The target is a Barstar family protein with this sequence: MVVVIDARQITDHVSFHTVFAQAFGFPEFYGKNMEAWIDCMSYLDQSTARMTTVHCEAGSAVTLRLDYAADFLERLPMIFQDLIECSAFVNWRRAVNNMPGILILAYHN

The starting binder is a nanobody, numbered sequentially along its chain: QVQLVESGGGLVQAGGSLRLSCAASRRTLAYAPYAWFRQAPGKEREFVAKIERFGSRTTYGDSVKGRFTISRDNAEYLVYLQMDSLKPEDTAVYYCAADIGVPRGGGYVPKYYWGQGTQVTVSS

In silico complex, binder last:
């Protein structure tokens, strides 16, 4: 499963959360912060929880393809770093619970 | 190996203050929610305070609200509990705990990774 995000649509923290909520189908109660982002992204293989509309099968992962990633990093280095570190936390927490990683980042320009 | 190490406990007179610290051995634990619990001899472990992963929200047990403050320094991987206006009833072993639970079966069940505890003794 591949989700494509055009990072040129991200101009600040608010647009970051709007873009991700639309792309992954976060619920209406989405808190628009990285805590909520981590919570939603942790459910990508849990379709019955309805935290996302994008899912993968157990044992698989969702690939996030970031188009224009170099532009994103140059314009918004702190937001880019939040994305990297929070993605790493989602996967690390699964690893310490003997579960496979669930989110793969791919960069495309 | 993941470790949580509490420090800052000790003996203090009633009305005094202490600051407890909790250090995580791994950077990724800085993204976990953290809680402080305490346990006096012969009593059940009692919730004290919780801070969410970016400091966005804190909650407190009724017995400590207004006197204790939980905070975090994500750059140093530290979580603090500032304890003011201490009372003899606050005497306990204080435990730092990181919530490392993951969603399973369509829900979330917390899984706490516990420190070893630090003794706080408040004399009258």
């Amino acid at each position: 499963m591949v989700v494509v995000i055009d990072a040129r649509q991200i101009t600040d923290h608010v647009s970051f959360h709007t873009v991700f909520a639309q792309a992954f189908g976060f619920p209406e109660f989405y808190g628009k912060n990285m805590e909520a982002w981590i919570d939603c992204m942790s459910y990508l293989d849990q379709s019955t929880a309805r935290m996302t509309t994008v899912h993968c099968e157990a044992g698989s992962a969702v690939t996030l393809r970031l188009d224009y990633a170099a532009d994103f990093l140059e314009r918004l280095p702190m937001i880019f770093q939040d994305l990297i570190e929070c993605s790493a936390f989602v996967n690390w927490r699964r690893a310490v619970n003997n579960m496979p990683g669930i989110l793969i980042l791919a960069y495309h320009n | 190996q993941v470790q949580l190490v509490e420090s800052g406990g000790g003996l203090v007179q009633a009305g005094g203050s202490l600051r407890l610290s909790c250090a995580a051995s791994r950077r990724t634990l800085a993204y976990a929610p953290y809680a402080w619990f305490r346990q006096a001899p012969g009593k059940e472990r009692e919730f004290v305070a919780k801070i969410e992963r970016f400091g966005s929200r804190t909650t407190y047990g009724d017995s400590v609200k207004g006197r204790f403050t939980i905070s975090r320094d994500n750059a140093e991987y530290l979580v603090y509990l500032q304890m003011d206006s201490l009372k003899p009833e606050d005497t306990a072993v204080y435990y730092c705990a990181a919530d490392i639970g993951v969603p399973r079966g369509g829900g979330y069940v917390p899984k706490y990774y516990w420190g070893q505890g630090t003794q706080v003794t408040v004399s009258s």

All structures and binding outcomes here are predictions from modelled target–binder complexes, not measurements.

## F54G, I100V and V102M

Does a variant with F54G, I100V and V102M still hold onto the target as well as before? Yes, and it is predicted to hold on better. In CDR3, V100 keeps the backbone hydrogen bond to target N97 and adds packing against W92, R93 and V96. The longer M102 retains valine's partners and also reaches target S42 and Y43. In CDR2, G54 gives up the ring that lay against target M34 and E35.

Broader CDR3 packing may outweigh that loss, but the pose also shifts, and no single mutation can take the credit. This variant becomes the parent sequence.

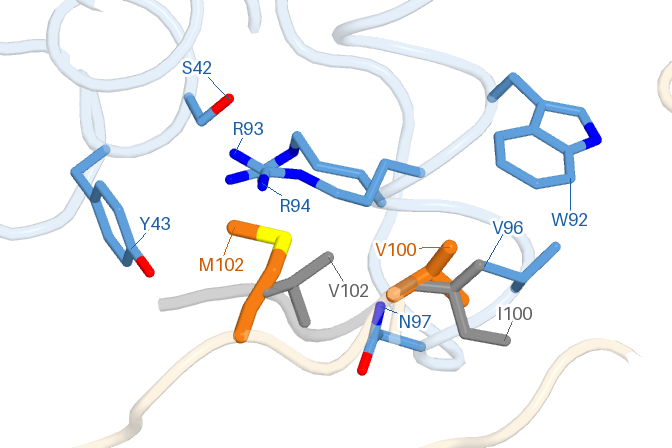
V102M and I100V near target S42, Y43, W92, R93 and N97, with old side chains gray, new ones orange and target residues blue. Only one of the repeated predictions is pictured each time, with dashes for its possible hydrogen bonds; the text goes by what most predictions agree on, which may be fewer bonds.

## R27D, L29I and R53Y

Could R27D, L29I and R53Y boost affinity? No, predicted binding falls sharply, and the variant cannot be placed reliably on the target. In the parent sequence, CDR1's R27 forms salt bridges with target D82 and E85, binder L29 rests on target F89, and CDR2's R53 pairs with target D39. Removing both positive charges and putting an acid near two others is a plausible cause. The mutations are dropped.

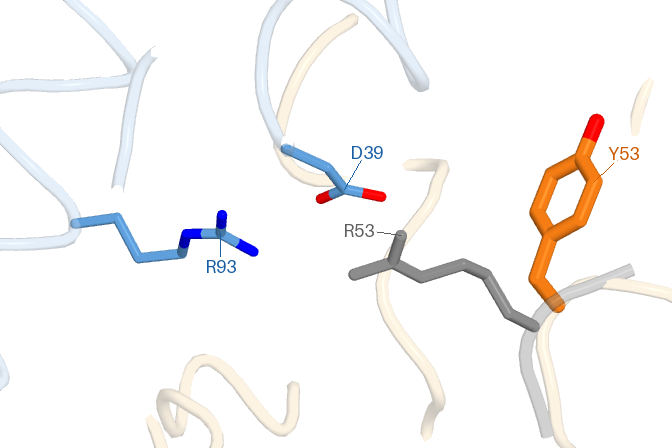
R53Y, overlaid on the parent sequence's pose, with target D39 and R93.

## R53H and V100D

Are R53H and V100D likely to harm binding? Yes, the predicted harm is large, and no dependable pose emerges. Histidine is shorter than arginine and mostly uncharged, making it a poor partner for target D39. Aspartate brings a charge to where binder V100 nestles among target W92, R93 and V96. Either could be responsible, and neither is kept.

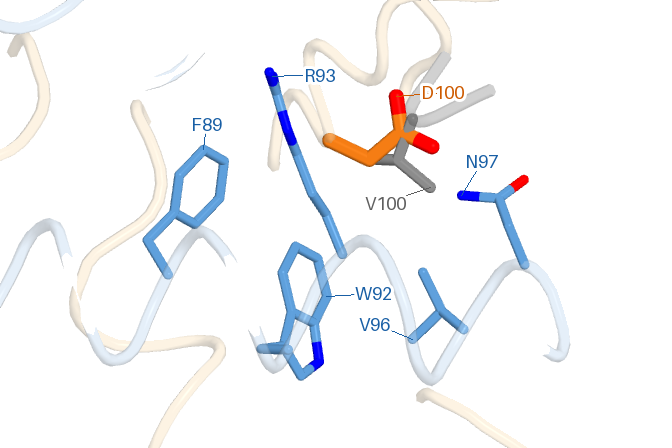
V100D with target F89, W92, R93, V96 and N97.

## R27K

If the budget covers only variants that improve binding, does R27K qualify? It doesn't; predicted binding is flat. Lysine keeps the salt bridge to target D82 and loses the one to E85, suggesting that one pairing is enough here. The parent sequence retains R27.

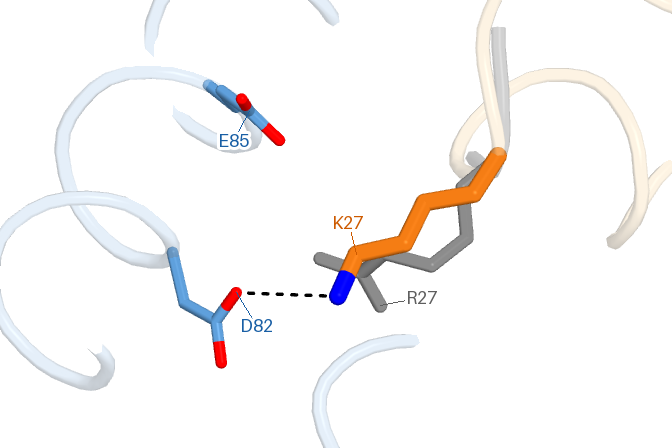
R27K beside target D82 and E85.

## V100A and Y113F

What is the expected outcome of V100A with Y113F? Probably unchanged binding. The smaller A100 loses its packing on target R93 but still meets W92 and V96 and bonds to N97 through its backbone. F113, also in CDR3, stays against target W92 without the hydroxyl. Some CDR1 contacts rearrange, but enough nonpolar packing seems to survive. Neither mutation is carried forward.

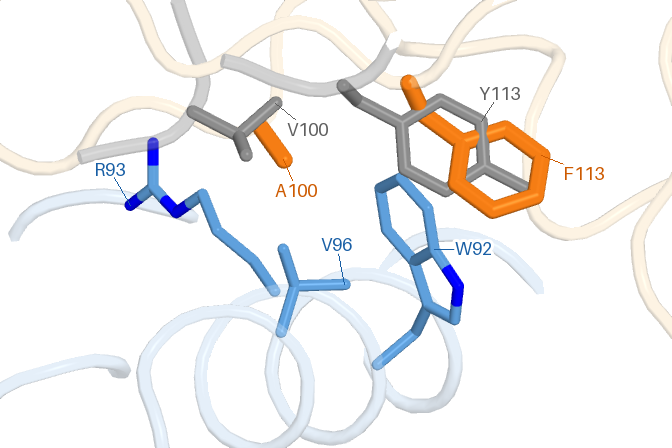
V100A and Y113F with target W92, R93 and V96.

## T28W, M102R and K111T

Is a variant with T28W, M102R and K111T going to bind worse? Yes, far worse by prediction, with no trustworthy pose to inspect. In the parent sequence, CDR1's T28 sits against target I38, C86 and F89, while CDR3's K111 only grazes the target. Binder M102 lies alongside target R93 and R94, so an arginine there might be repelled, though the three effects cannot be separated. The parent sequence stands.

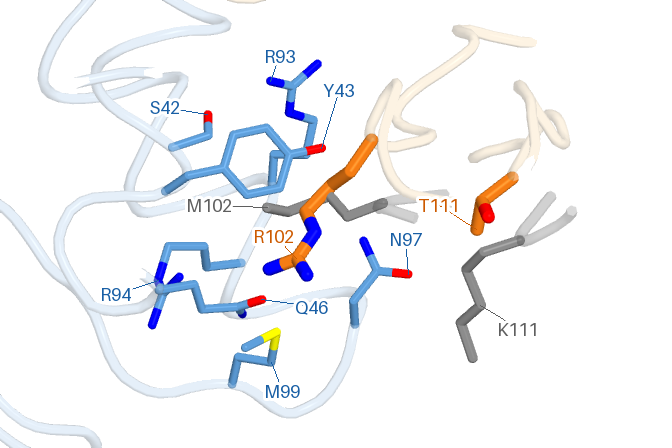
M102R and K111T, with target residues including Y43, R93, R94 and N97.

## R104L

Does the R104L variant hold on as well as the parent sequence? Yes, about as well in the prediction. This CDR3 arginine hydrogen-bonds to the backbone of target N97 and leans on M99. Leucine loses the bond but touches target Q46 as well as M99, perhaps an even trade. R104 stays.

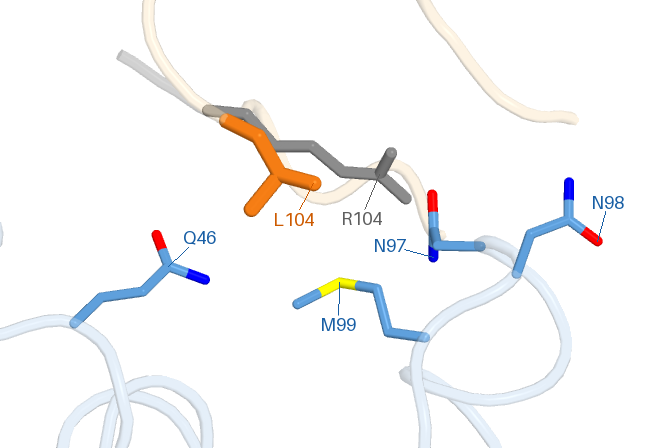
R104L near target Q46, N97, N98 and M99.

## A32L

Could A32L strengthen binding? Yes, the predicted gain is large. Alanine at this CDR1 position makes no lasting contact, whereas leucine reaches target F89, and covering an aromatic ring with a nonpolar side chain is generally favorable. Elsewhere, binder R53 gains a salt bridge to target E35, while binder L29 leaves target F89, so the benefit may partly reflect a wider adjustment. A32L joins the parent sequence.

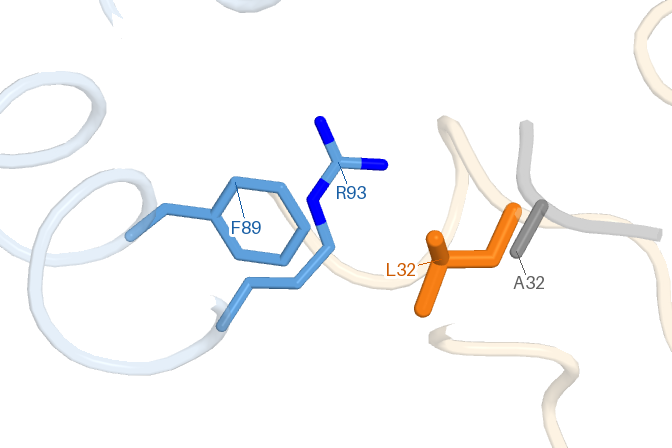
A32L with target F89 and R93.

## P103Y

Is P103Y likely to be harmful? No, it is predicted to help. Tyrosine preserves this CDR3 position's backbone hydrogen bond to target Y43 and also packs against that residue. The added aromatic surface is a reasonable explanation, and P103Y is carried forward.

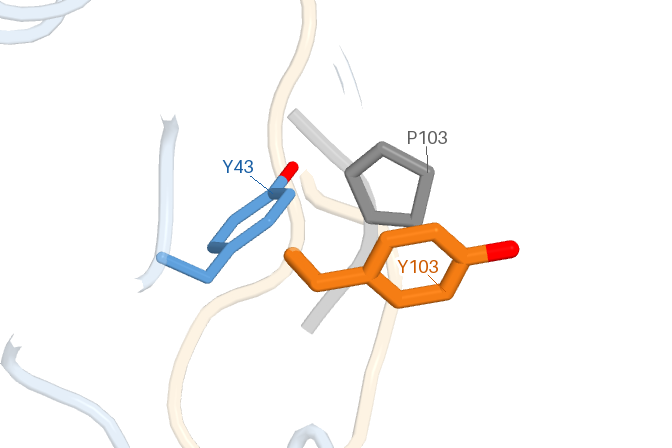
P103Y beside target Y43.

## T28L and R104I

Do T28L and R104I earn a place in a budget reserved for improvements? They don't; predicted binding goes down. L28 still meets target C86 and F89 but exchanges E85 for I38. Binder I104 loses both the hydrogen bond to target N97 and the packing on M99. Since the tolerated leucine at 104 stayed in contact, this disengagement may be the cost, although T28L could contribute. Both are set aside.

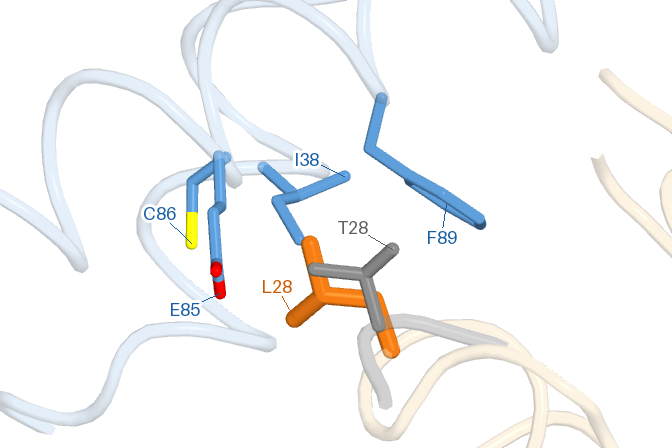
T28L among target I38, E85, C86 and F89.

## L32S, Y103M and R104I

What should we expect from L32S, Y103M and R104I together? Probably diminished binding. The small, polar S32 hardly reaches target F89, and binder I104 only brushes target N97. M103 keeps both kinds of contact with target Y43, which points suspicion toward the other two mutations without proving it. The parent sequence is unchanged.

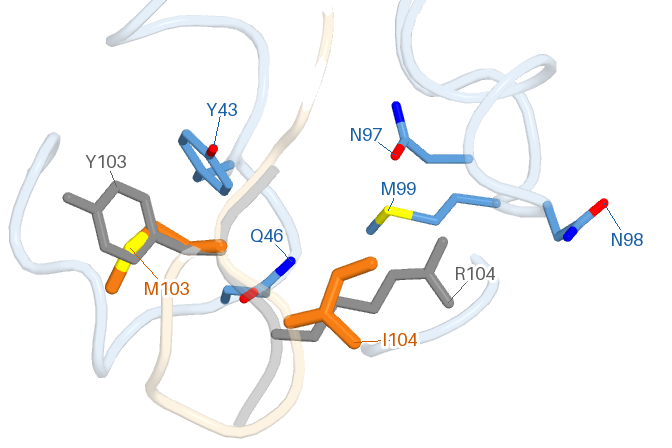
Y103M and R104I with target Y43, Q46, N97 and M99.

## G107R and V109E

Is the variant with G107R and V109E going to bind worse? No, it is predicted to bind about equally. Neither CDR3 position has a persistent target contact before or after, so the new charges probably have little to act on. They are not adopted.

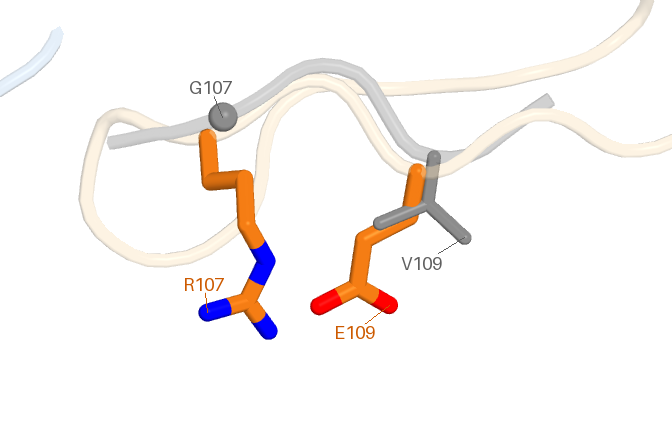
V109E and G107R, with no target residue near enough to draw.

## Y31H

Does the Y31H variant keep its hold on the target? Yes, its predicted hold is about the same. In CDR1, Y31 lies against target E35 and I38. Histidine loses I38 but adds a hydrogen bond to E35, possibly in compensation. Binder L32 also slips off target F89 without evident cost, so that contact alone may not explain the gain from A32L. Y31 remains.

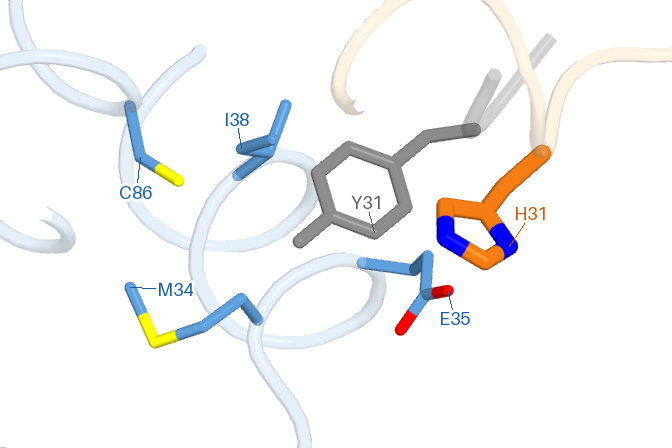
Y31H with target M34, E35, I38 and C86.

## Y31R

Could Y31R boost affinity? No, binding is expected to stay level. Although target E35 offers an opposite charge, arginine merely packs against it without a salt bridge, and the contact with I38 disappears. Binder position 31 appears tolerant, and the parent sequence keeps its tyrosine.

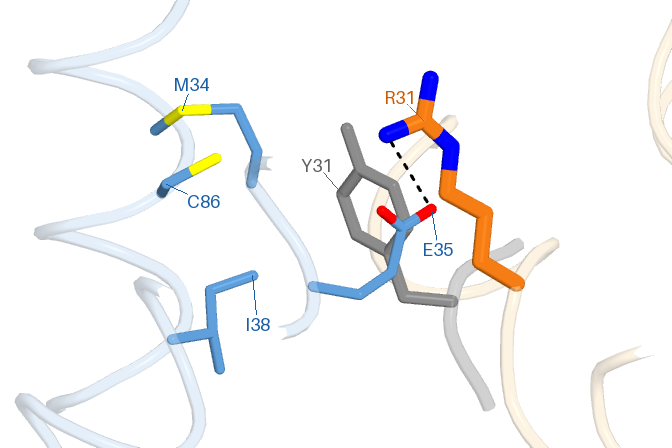
Y31R with target M34, E35, I38 and C86.

## Y103W, G105V and Y113V

Are Y103W, G105V and Y113V likely to hurt binding? Yes, these CDR3 mutations are predicted to be harmful together. W103 preserves the contacts with target Y43, and binder V105 finds no stable partner. V113 still touches target W92 but no longer V96, and binder K111 loses its packing on target N97. Losing the ring at 113 or glycine's flexibility at 105 might matter, but the contacts do not settle it. None is kept.

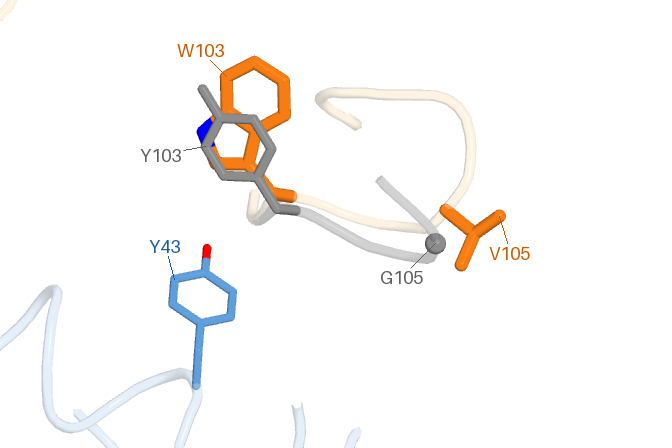
Y103W and G105V with target Y43.

## T28W

With funds only for stronger binders, does T28W make the cut? It doesn't; computed binding is flat. Tryptophan keeps target E85, C86 and F89 and extends to M34 and I38. Meanwhile, binder Y31 loses target I38 and binder L32 loses target F89, so the large ring may gain contacts at its neighbors' expense.

T28 stays. This tolerance hints that M102R or K111T drove the earlier drop involving T28W, although the parent sequence has since changed.

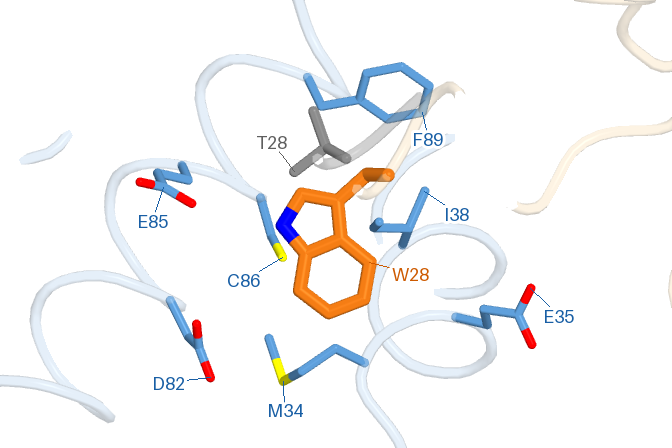
T28W among target M34, I38, E85, C86 and F89.

## R27Y, M102W and Y103W

What is the expected effect of R27Y, M102W and Y103W? Probably weaker binding. Y27 replaces the salt bridges to target D82 and E85 with a hydrogen bond and packing, though binder R26 picks up a bridge to E85. W102 keeps methionine's partners and adds target S42, but binder W103 and R104 lose their hydrogen bonds to target Y43 and N97, respectively. The lost charge or crowding by adjacent tryptophans could explain the result. The variant is discarded.

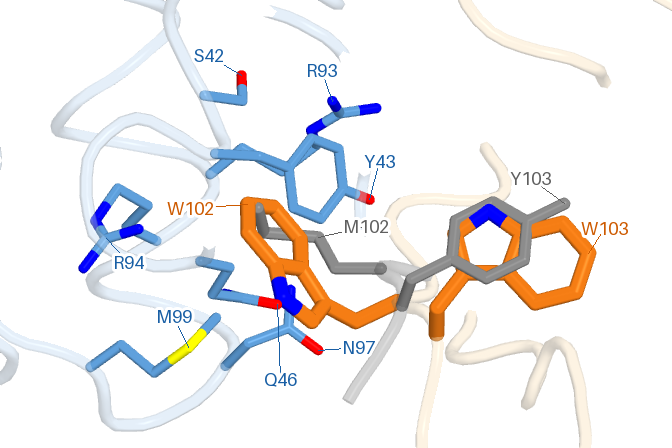
M102W and Y103W with target S42, Y43, R93, R94, N97 and M99.

## Y113F

Will Y113F on its own make binding worse? No, the prediction is about equal. Phenylalanine remains against target W92, while binder positions 113 and 100 both lose touch with target V96. The hydroxyl again looks dispensable, but the parent sequence retains Y113.

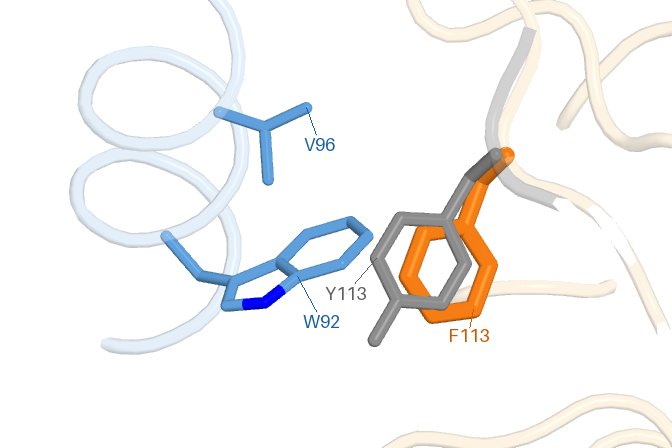
Y113F beside target W92 and V96.

## A30R and G101S

Does a variant with A30R and G101S hold on as well as before? Yes, and it is predicted to do better. The mutated residues' own contacts do not explain why: R30 in CDR1 has no consistent partner, and S101 in CDR3 only skims target R93. Binder Y31 gains packing on target M34 and C86, so a change in loop shape is possible. Both mutations are carried forward.

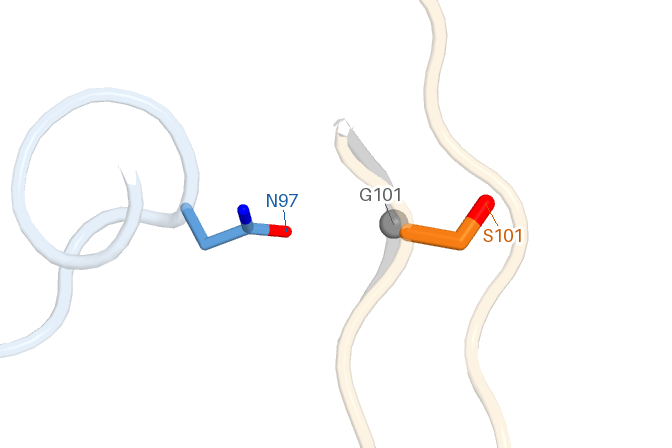
G101S near target N97.

## What the target wants from a binder

The best design overall carries A30R, A32L, F54G, I100V, G101S, V102M and P103Y, and is predicted to bind far better than the starting nanobody.

Its sequence is: QVQLVESGGGLVQAGGSLRLSCAASRRTLRYLPYAWFRQAPGKEREFVAKIERGGSRTTYGDSVKGRFTISRDNAEYLVYLQMDSLKPEDTAVYYCAADVSMYRGGGYVPKYYWGQGTQVTVSS

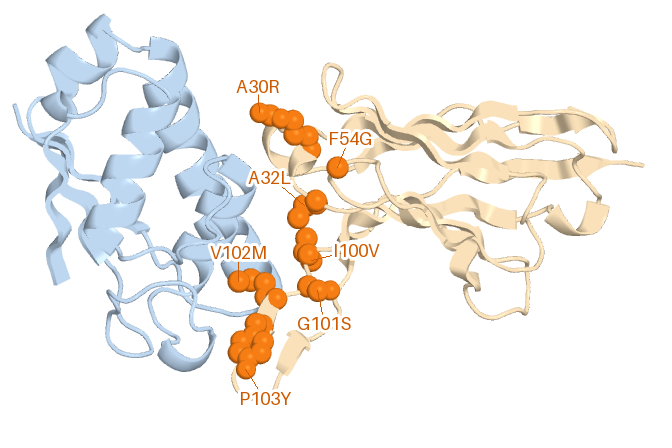
The whole final complex, with the target pale blue, the binder pale orange and side chains that differ from the start as orange spheres.

The predictions favor nonpolar cover for the target helix bearing F89, W92 and V96. Leucine at binder position 32 gives the clearest single gain and meets both F89 and W92 in the final complex, supported by valine or alanine at 100 and an aromatic ring at 113. They also favor a flexible methionine at 102 among target Y43, R93, R94 and M99, a tyrosine at 103 against Y43, and intact CDR3 backbone hydrogen bonds to Y43 and N97.

Positive charge is favored opposite the target's acids: arginine or lysine at binder 27 near D82 and E85, and arginine at binder 53 near D39. Binder positions 28, 31 and 104 touch the target but accept some substitutions, while 107 and 109 appear to offer little.

The changes to avoid are inferred from combined mutations, so each is less certain. Predicted binding falls in variants that remove the positive charge at 27 or 53, put a charge at 100 or 102, shrink 32 to serine or 113 to valine, or place isoleucine at 104 or tryptophan at 102 or 103.